The target is a protein containing an intracellular proteinase inhibitor BsuPI domain, from the Terrabacteria group. The site of interest spans several β-strands and an adjoining loop, where acidic side chains lie among hydrophobic ones.

Target sequence: MSSCQITTAQQEMARGLTFRFDKPEMEVERIAVYPYPDLTRLWVRVQLTSFATPVNIEMTCFDPEGQVVADMLLVEWREPYISLTMHLKKPPQPDAEYTLQVQVERAGKPLAVGEHIFPLTFIDPNQE

The binder, a 120-residue nanobody, starts as: EVQLVESGGGLVQPGGSLRLSCTTSTSILMFFLVGWYRQAPGKQRELVASIFARRKKKYADSMKGRFTISRDNARNTVFLEMNNLTTEDTAVYYCNAGRYRVLRGTEDYWGQGTQVTVSS

Every structure and binding effect described here is predicted by computer rather than measured. Numbering runs sequentially along each chain, not by an antibody scheme. Each round mutates the parent sequence, meaning the best design so far, and is compared with it.

## Round 1: F31M, F32L, Y100L

With F31M, F32L and Y100L, the binder is predicted to hold the target far more loosely. In the parent sequence, Tyr100 of CDR3 lies against the target's Thr60, Phe62, Val68 and Asp71, hydrogen-bonding to Asp71 and, through its backbone, to Gln103. In CDR1, Phe32 also meets target Phe62, while Phe31 only grazes target Gln101. The variant has no reliable placement, so the loss cannot be traced to one mutation.

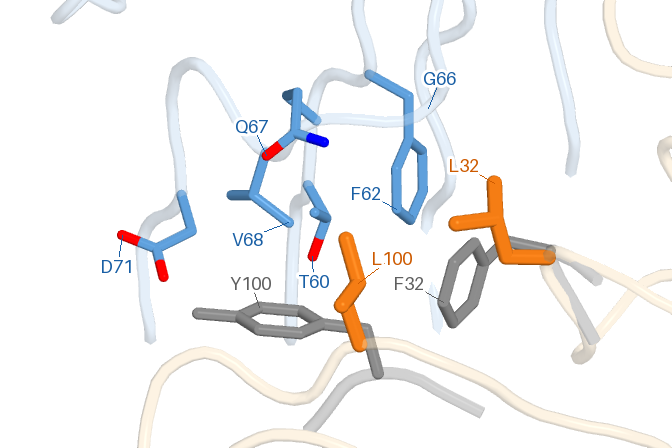
Y100L and F32L overlaid on the parent pose near target Phe62 and Asp71, with old side chains gray, new ones orange and target residues blue. Dashes in these pictures mark polar contacts in a single prediction; the text goes by what most predictions agree on, which may be fewer bonds.

## Round 2: R99V, Y100F, R101Y

After R99V, Y100F and R101Y, the binder is expected to show a large loss in affinity. These CDR3 mutations remove three polar groups: Arg99's hydrogen-bond donor for target Gln103, Tyr100's hydroxyl, and the charge that pairs Arg101 with target Glu58 and Glu105. No dependable pose emerges, perhaps because these groups together help orient the loop.

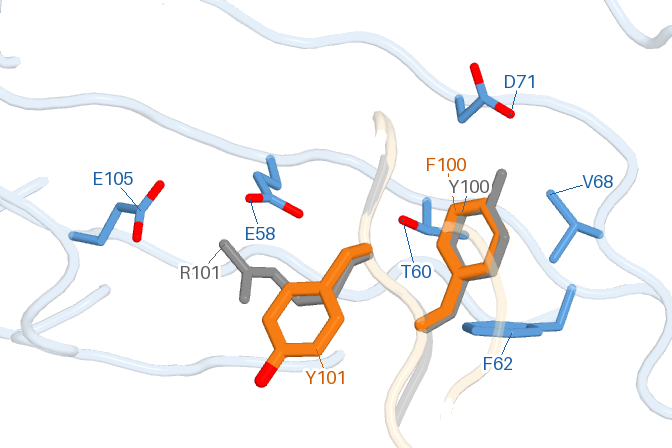
Y100F and R101Y beside target Glu58, Phe62, Asp71 and Glu105.

## Round 3: F32M, R54M, R55P

Together, F32M, R54M and R55P seem to diminish predicted affinity sharply. The binder's Met32 still touches target Phe62. In CDR2, salt bridges to target Glu115 and Glu97 give way to packing, Met54 against Thr99 and Glu115, and Pro55 against Ile117. Binder Met30 also loses target Val113. Proline may distort CDR2, but its effect is not isolated.

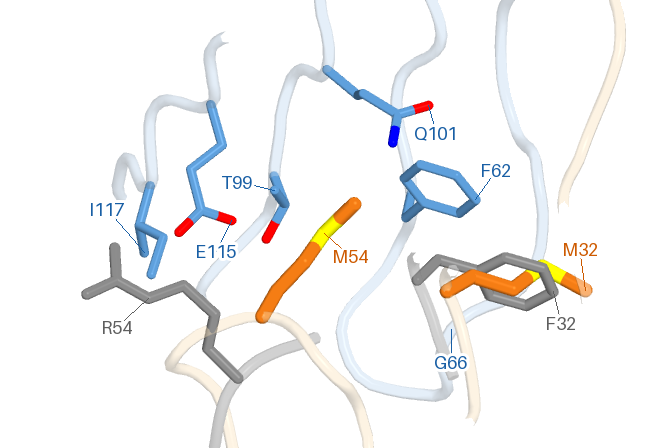
R54M and F32M near target Phe62, Thr99 and Glu115.

## Round 4: A53V, R54S, Y100F

Carrying A53V, R54S and Y100F, the nanobody is modelled to bind much like the parent sequence, which stays in place. Its Phe100 keeps the ring's packing without the hydrogen bond to target Asp71. Both CDR2 salt bridges disappear, while binder Val53 and Leu103 settle against target Thr99 and Leu73, respectively.

Unless these gains mask a cost, the hydroxyl and both bridges appear dispensable. That shifts suspicion in round 2 toward R99V or R101Y.

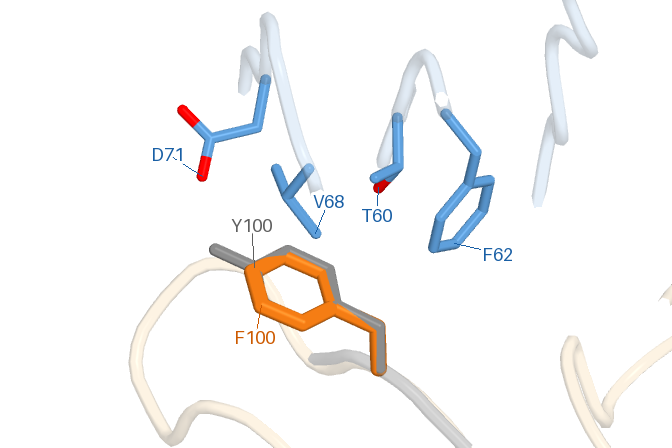
Y100F among target Thr60, Phe62, Val68 and Asp71.

## Round 5: Y100V

After Y100V alone, computed affinity falls far below that of the parent sequence. The binder's Val100 keeps the backbone hydrogen bond to target Gln103 and still touches Phe62, but loses Thr60, Val68 and Asp71. A short, branched side chain apparently cannot span this patch, even though it is hydrophobic.

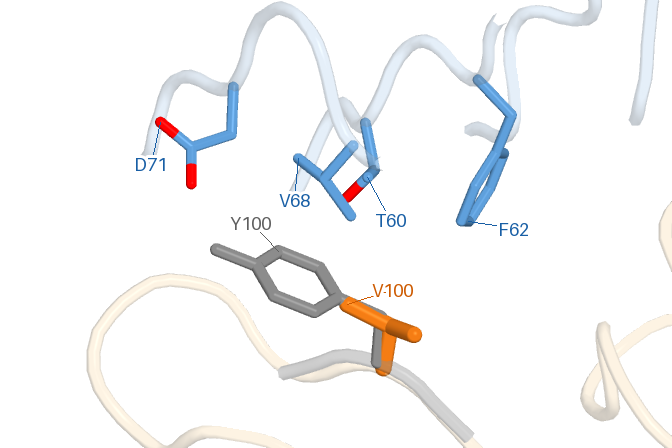
Y100V facing target Thr60, Phe62, Val68 and Asp71.

## Round 6: Y100E

Y100E appears to weaken predicted binding greatly, and the variant finds no well-defined pose. Glutamate removes the binder's ring and would bring a negative charge close to target Asp71 and the nonpolar Phe62 and Val68. Lost packing, repulsion and the cost of burying a charge are all plausible contributors.

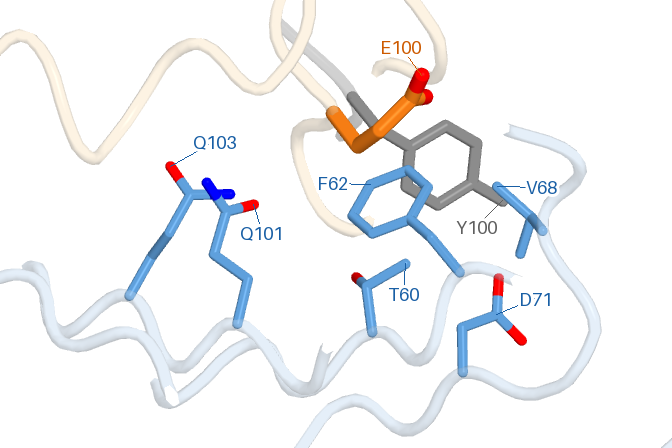
Y100E overlaid on the parent pose near target Phe62, Val68 and Asp71.

## Round 7: R55K, Y100W, R101Y

With R55K, Y100W and R101Y, much looser binding is expected. Lysine preserves the binder's charge near target Glu97, tryptophan enlarges the ring facing Phe62, and Tyr101 cannot form salt bridges with target Glu58 and Glu105. The complex is too uncertain to show new contacts. R101Y now features in two large losses, though never alone.

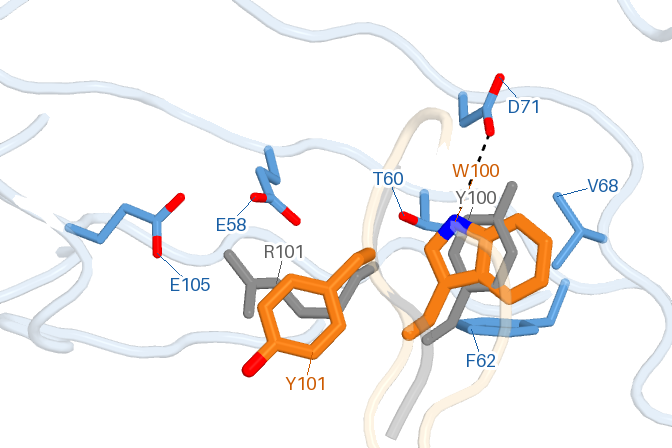
Y100W and R101Y near target Glu58, Phe62, Asp71 and Glu105.

## Round 8: F32K, L33V, R54N

After F32K, L33V and R54N, the binder is predicted to gain affinity, and this variant becomes the parent sequence. Its Lys32 still rests against target Phe62, and position 33 has no lasting target contact before or after. Binder Asn54 replaces the salt bridge to target Glu115 with hydrogen bonds to the backbone of Pro64 and Glu97.

Neighboring contacts rearrange. Binder Arg55 switches from target Glu97 to Glu115, which also pairs with the framework's Arg71. Binder Ala53 gains packing against target Thr99, while Arg101 loses its packing against target Glu58. A better-seated CDR2 could explain the gain, but no single mutation can take the credit.

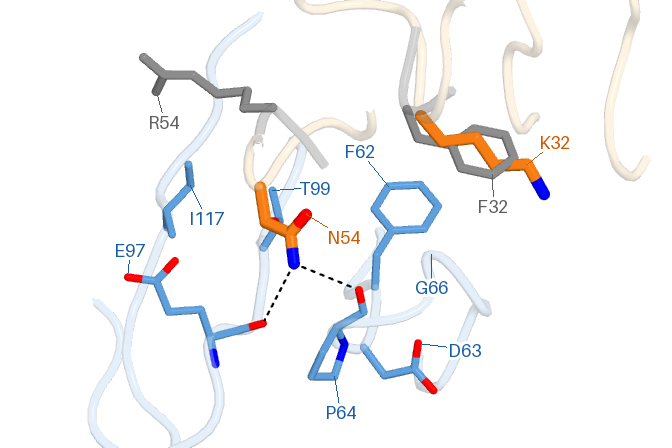
R54N and F32K near target Phe62, Pro64 and Glu97, with the old binder overlaid on the new pose.

## Round 9: F52L, K56R, R99P

F52L, K56R and R99P seem to cut modelled affinity severely, leaving no trustworthy pose. In the parent sequence, Phe52 lies along the target loop at Glu65 and Gly66, Lys56 only brushes that loop, and Arg99 hydrogen-bonds to target Gln103. Proline would remove that bond and constrain the backbone beside binder Tyr100, which is one possible cause.

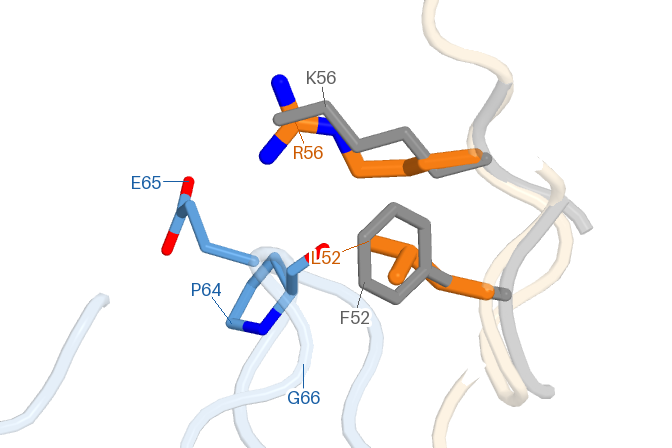
K56R and F52L overlaid on the parent pose beside target Pro64, Glu65 and Gly66.

## Round 10: L29R

With L29R, the nanobody is expected to bind about as well as the parent sequence, and the mutation is not kept. Like leucine, CDR1's Arg29 contacts target Val113 and Glu115 and makes a backbone hydrogen bond to Gln101. Its aliphatic stem probably stands in for leucine, and its charge gains no salt bridge. CDR2 loses contacts with target Glu65, Glu97 and Thr99 at no evident net cost.

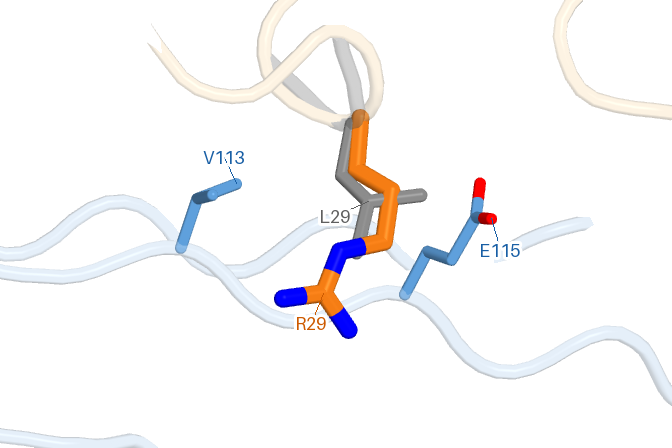
L29R beside target Val113 and Glu115, with the old binder overlaid on the new pose.

## Round 11: Y100T

Y100T brings a large predicted loss in affinity. Like valine, the binder's Thr100 retains only the contact with target Phe62 and the backbone bond to Gln103. The same CDR2 contacts vanish as in round 10, so the missing ring is the likelier cause. A hydroxyl on a short side chain seems a poor substitute for tyrosine.

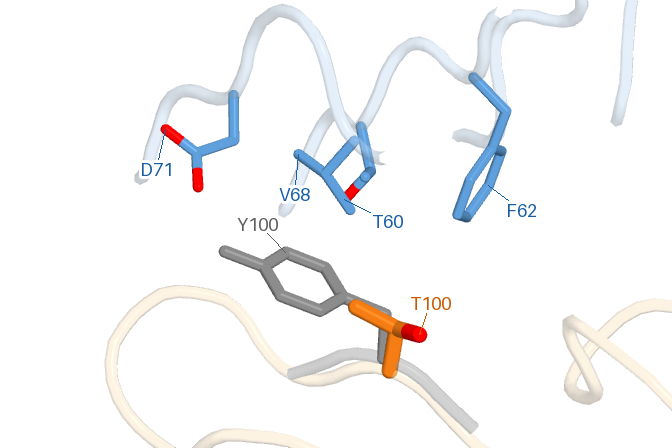
Y100T facing target Thr60, Phe62, Val68 and Asp71.

## Round 12: L29W, F52P, Y100D

L29W, F52P and Y100D appear to reduce computed affinity steeply. The variant cannot be placed with confidence. As in round 6, an acid replaces the binder's ring next to target Asp71, which may be enough to explain the loss. Added bulk in CDR1 and proline in CDR2 could also contribute.

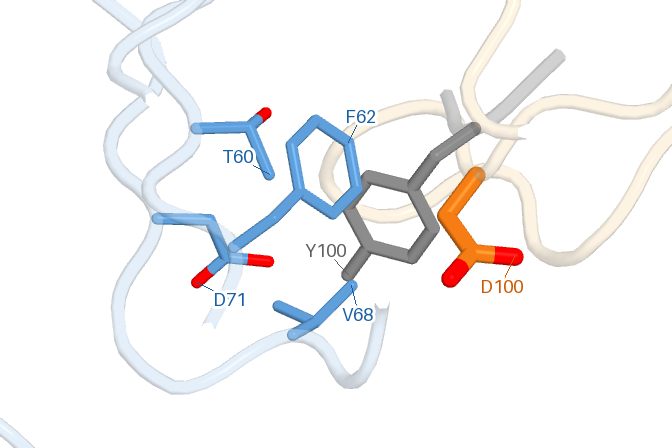
Y100D overlaid on the parent pose near target Thr60, Phe62, Val68 and Asp71.

## Round 13: M30R, K32P, N54S

With M30R, K32P and N54S, the binder is modelled to bind far more loosely, in a shifted pose. Its Pro32 leaves target Phe62 for Gln101, Gln103 and Val113, and its Ser54 bonds to Glu115 instead of the target backbone. Binder Arg30 still touches target Pro110, but positions 29 and 30 both lose their backbone bonds to Gln101, and Leu29 loses its packing. Proline may be reshaping CDR1, and new contacts elsewhere do not compensate.

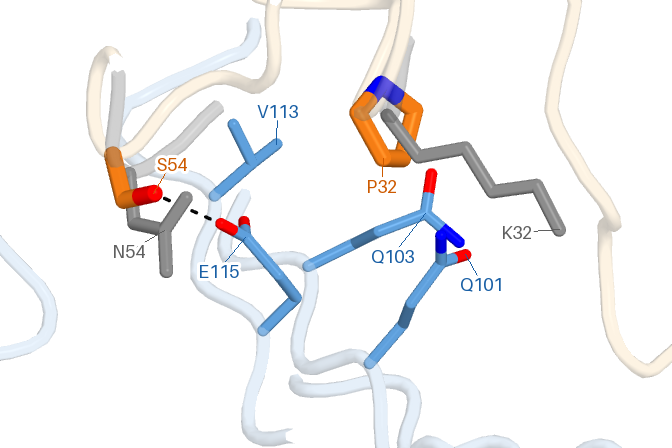
K32P and N54S near target Gln101, Gln103, Val113 and Glu115, with the old binder overlaid on the new pose.

## Round 14: M30Y

After M30Y, the binder is expected to show higher affinity, and the mutation joins the parent sequence. Its Tyr30 keeps methionine's backbone bond to target Gln101 and contact with Pro110, and adds packing against Gln103 and Val113. The broad ring probably covers these strands better, outweighing the CDR2 contacts lost with target Glu65 and Thr99.

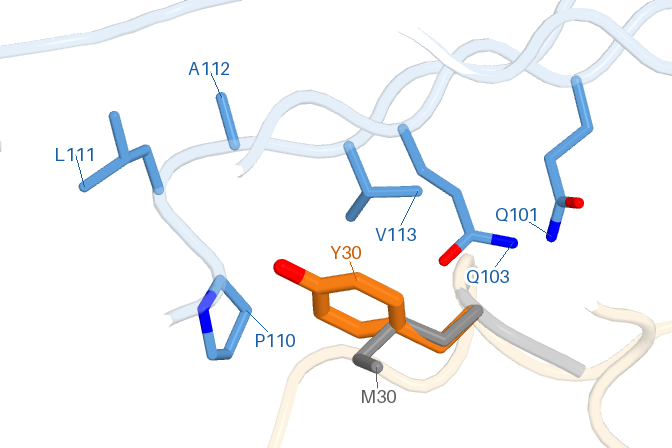
M30Y among target Gln101, Gln103, Pro110 and Val113.

## Round 15: L29I, Y100W, L103F

L29I, Y100W and L103F seem to diminish predicted affinity greatly. Yet binder Ile29 adds contact with target Gly114, and binder Phe103 rests on target Leu73. Trp100 keeps most of tyrosine's interactions, losing only the packing against target Asp71, while framework Arg71 loses its salt bridge. These contacts do not readily explain so large a drop. Y100W is shared with round 7 but is never tested alone.

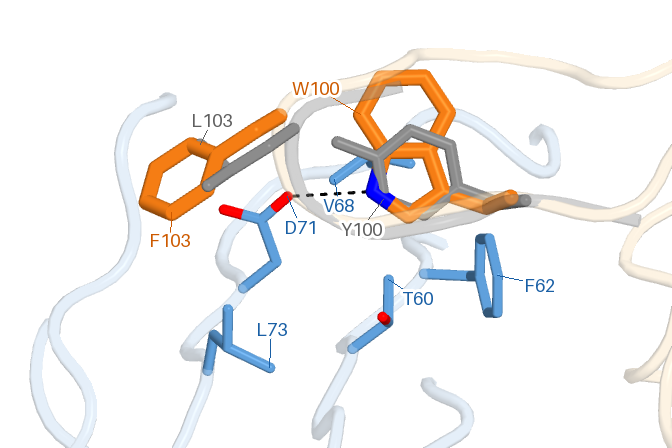
Y100W and L103F near target Phe62, Asp71 and Leu73.

## What the predictions favor

The best design overall carries M30Y, F32K, L33V and R54N, and is predicted to bind more tightly than the starting nanobody, with a confidently modelled interface.

Final sequence: EVQLVESGGGLVQPGGSLRLSCTTSTSILYFKVVGWYRQAPGKQRELVASIFANRKKKYADSMKGRFTISRDNARNTVFLEMNNLTTEDTAVYYCNAGRYRVLRGTEDYWGQGTQVTVSS

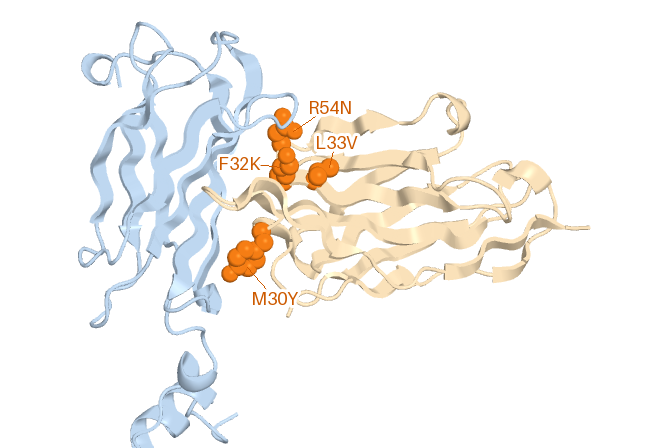
The final complex, with the target pale blue, the binder pale orange and side chains that differ from the start as orange spheres.

The clearest preference is for a tyrosine-sized aromatic ring at binder position 100, covering target Thr60, Phe62, Val68 and Asp71. Phenylalanine appears tolerable. The predictions also favor keeping the flanking Arg99 and Arg101, which engage target Gln103, Glu58 and Glu105. Binder Val102, never mutated, adds packing and a backbone bond to target Glu58.

In CDR1, the favored arrangement keeps both backbone bonds to target Gln101, with leucine or arginine at position 29 and tyrosine at 30. Position 32 need not be aromatic. In CDR2, a compact Asn54 bonding to the target backbone accompanies a predicted gain, while binder Lys56 and Arg71 pair with target Glu65 and Glu115 in the final model.

Above all, the predictions argue against short or acidic side chains at binder position 100. Tryptophan there, tyrosine at 101 and proline in the binding loops also look unfavorable, although that evidence comes only from combined mutations.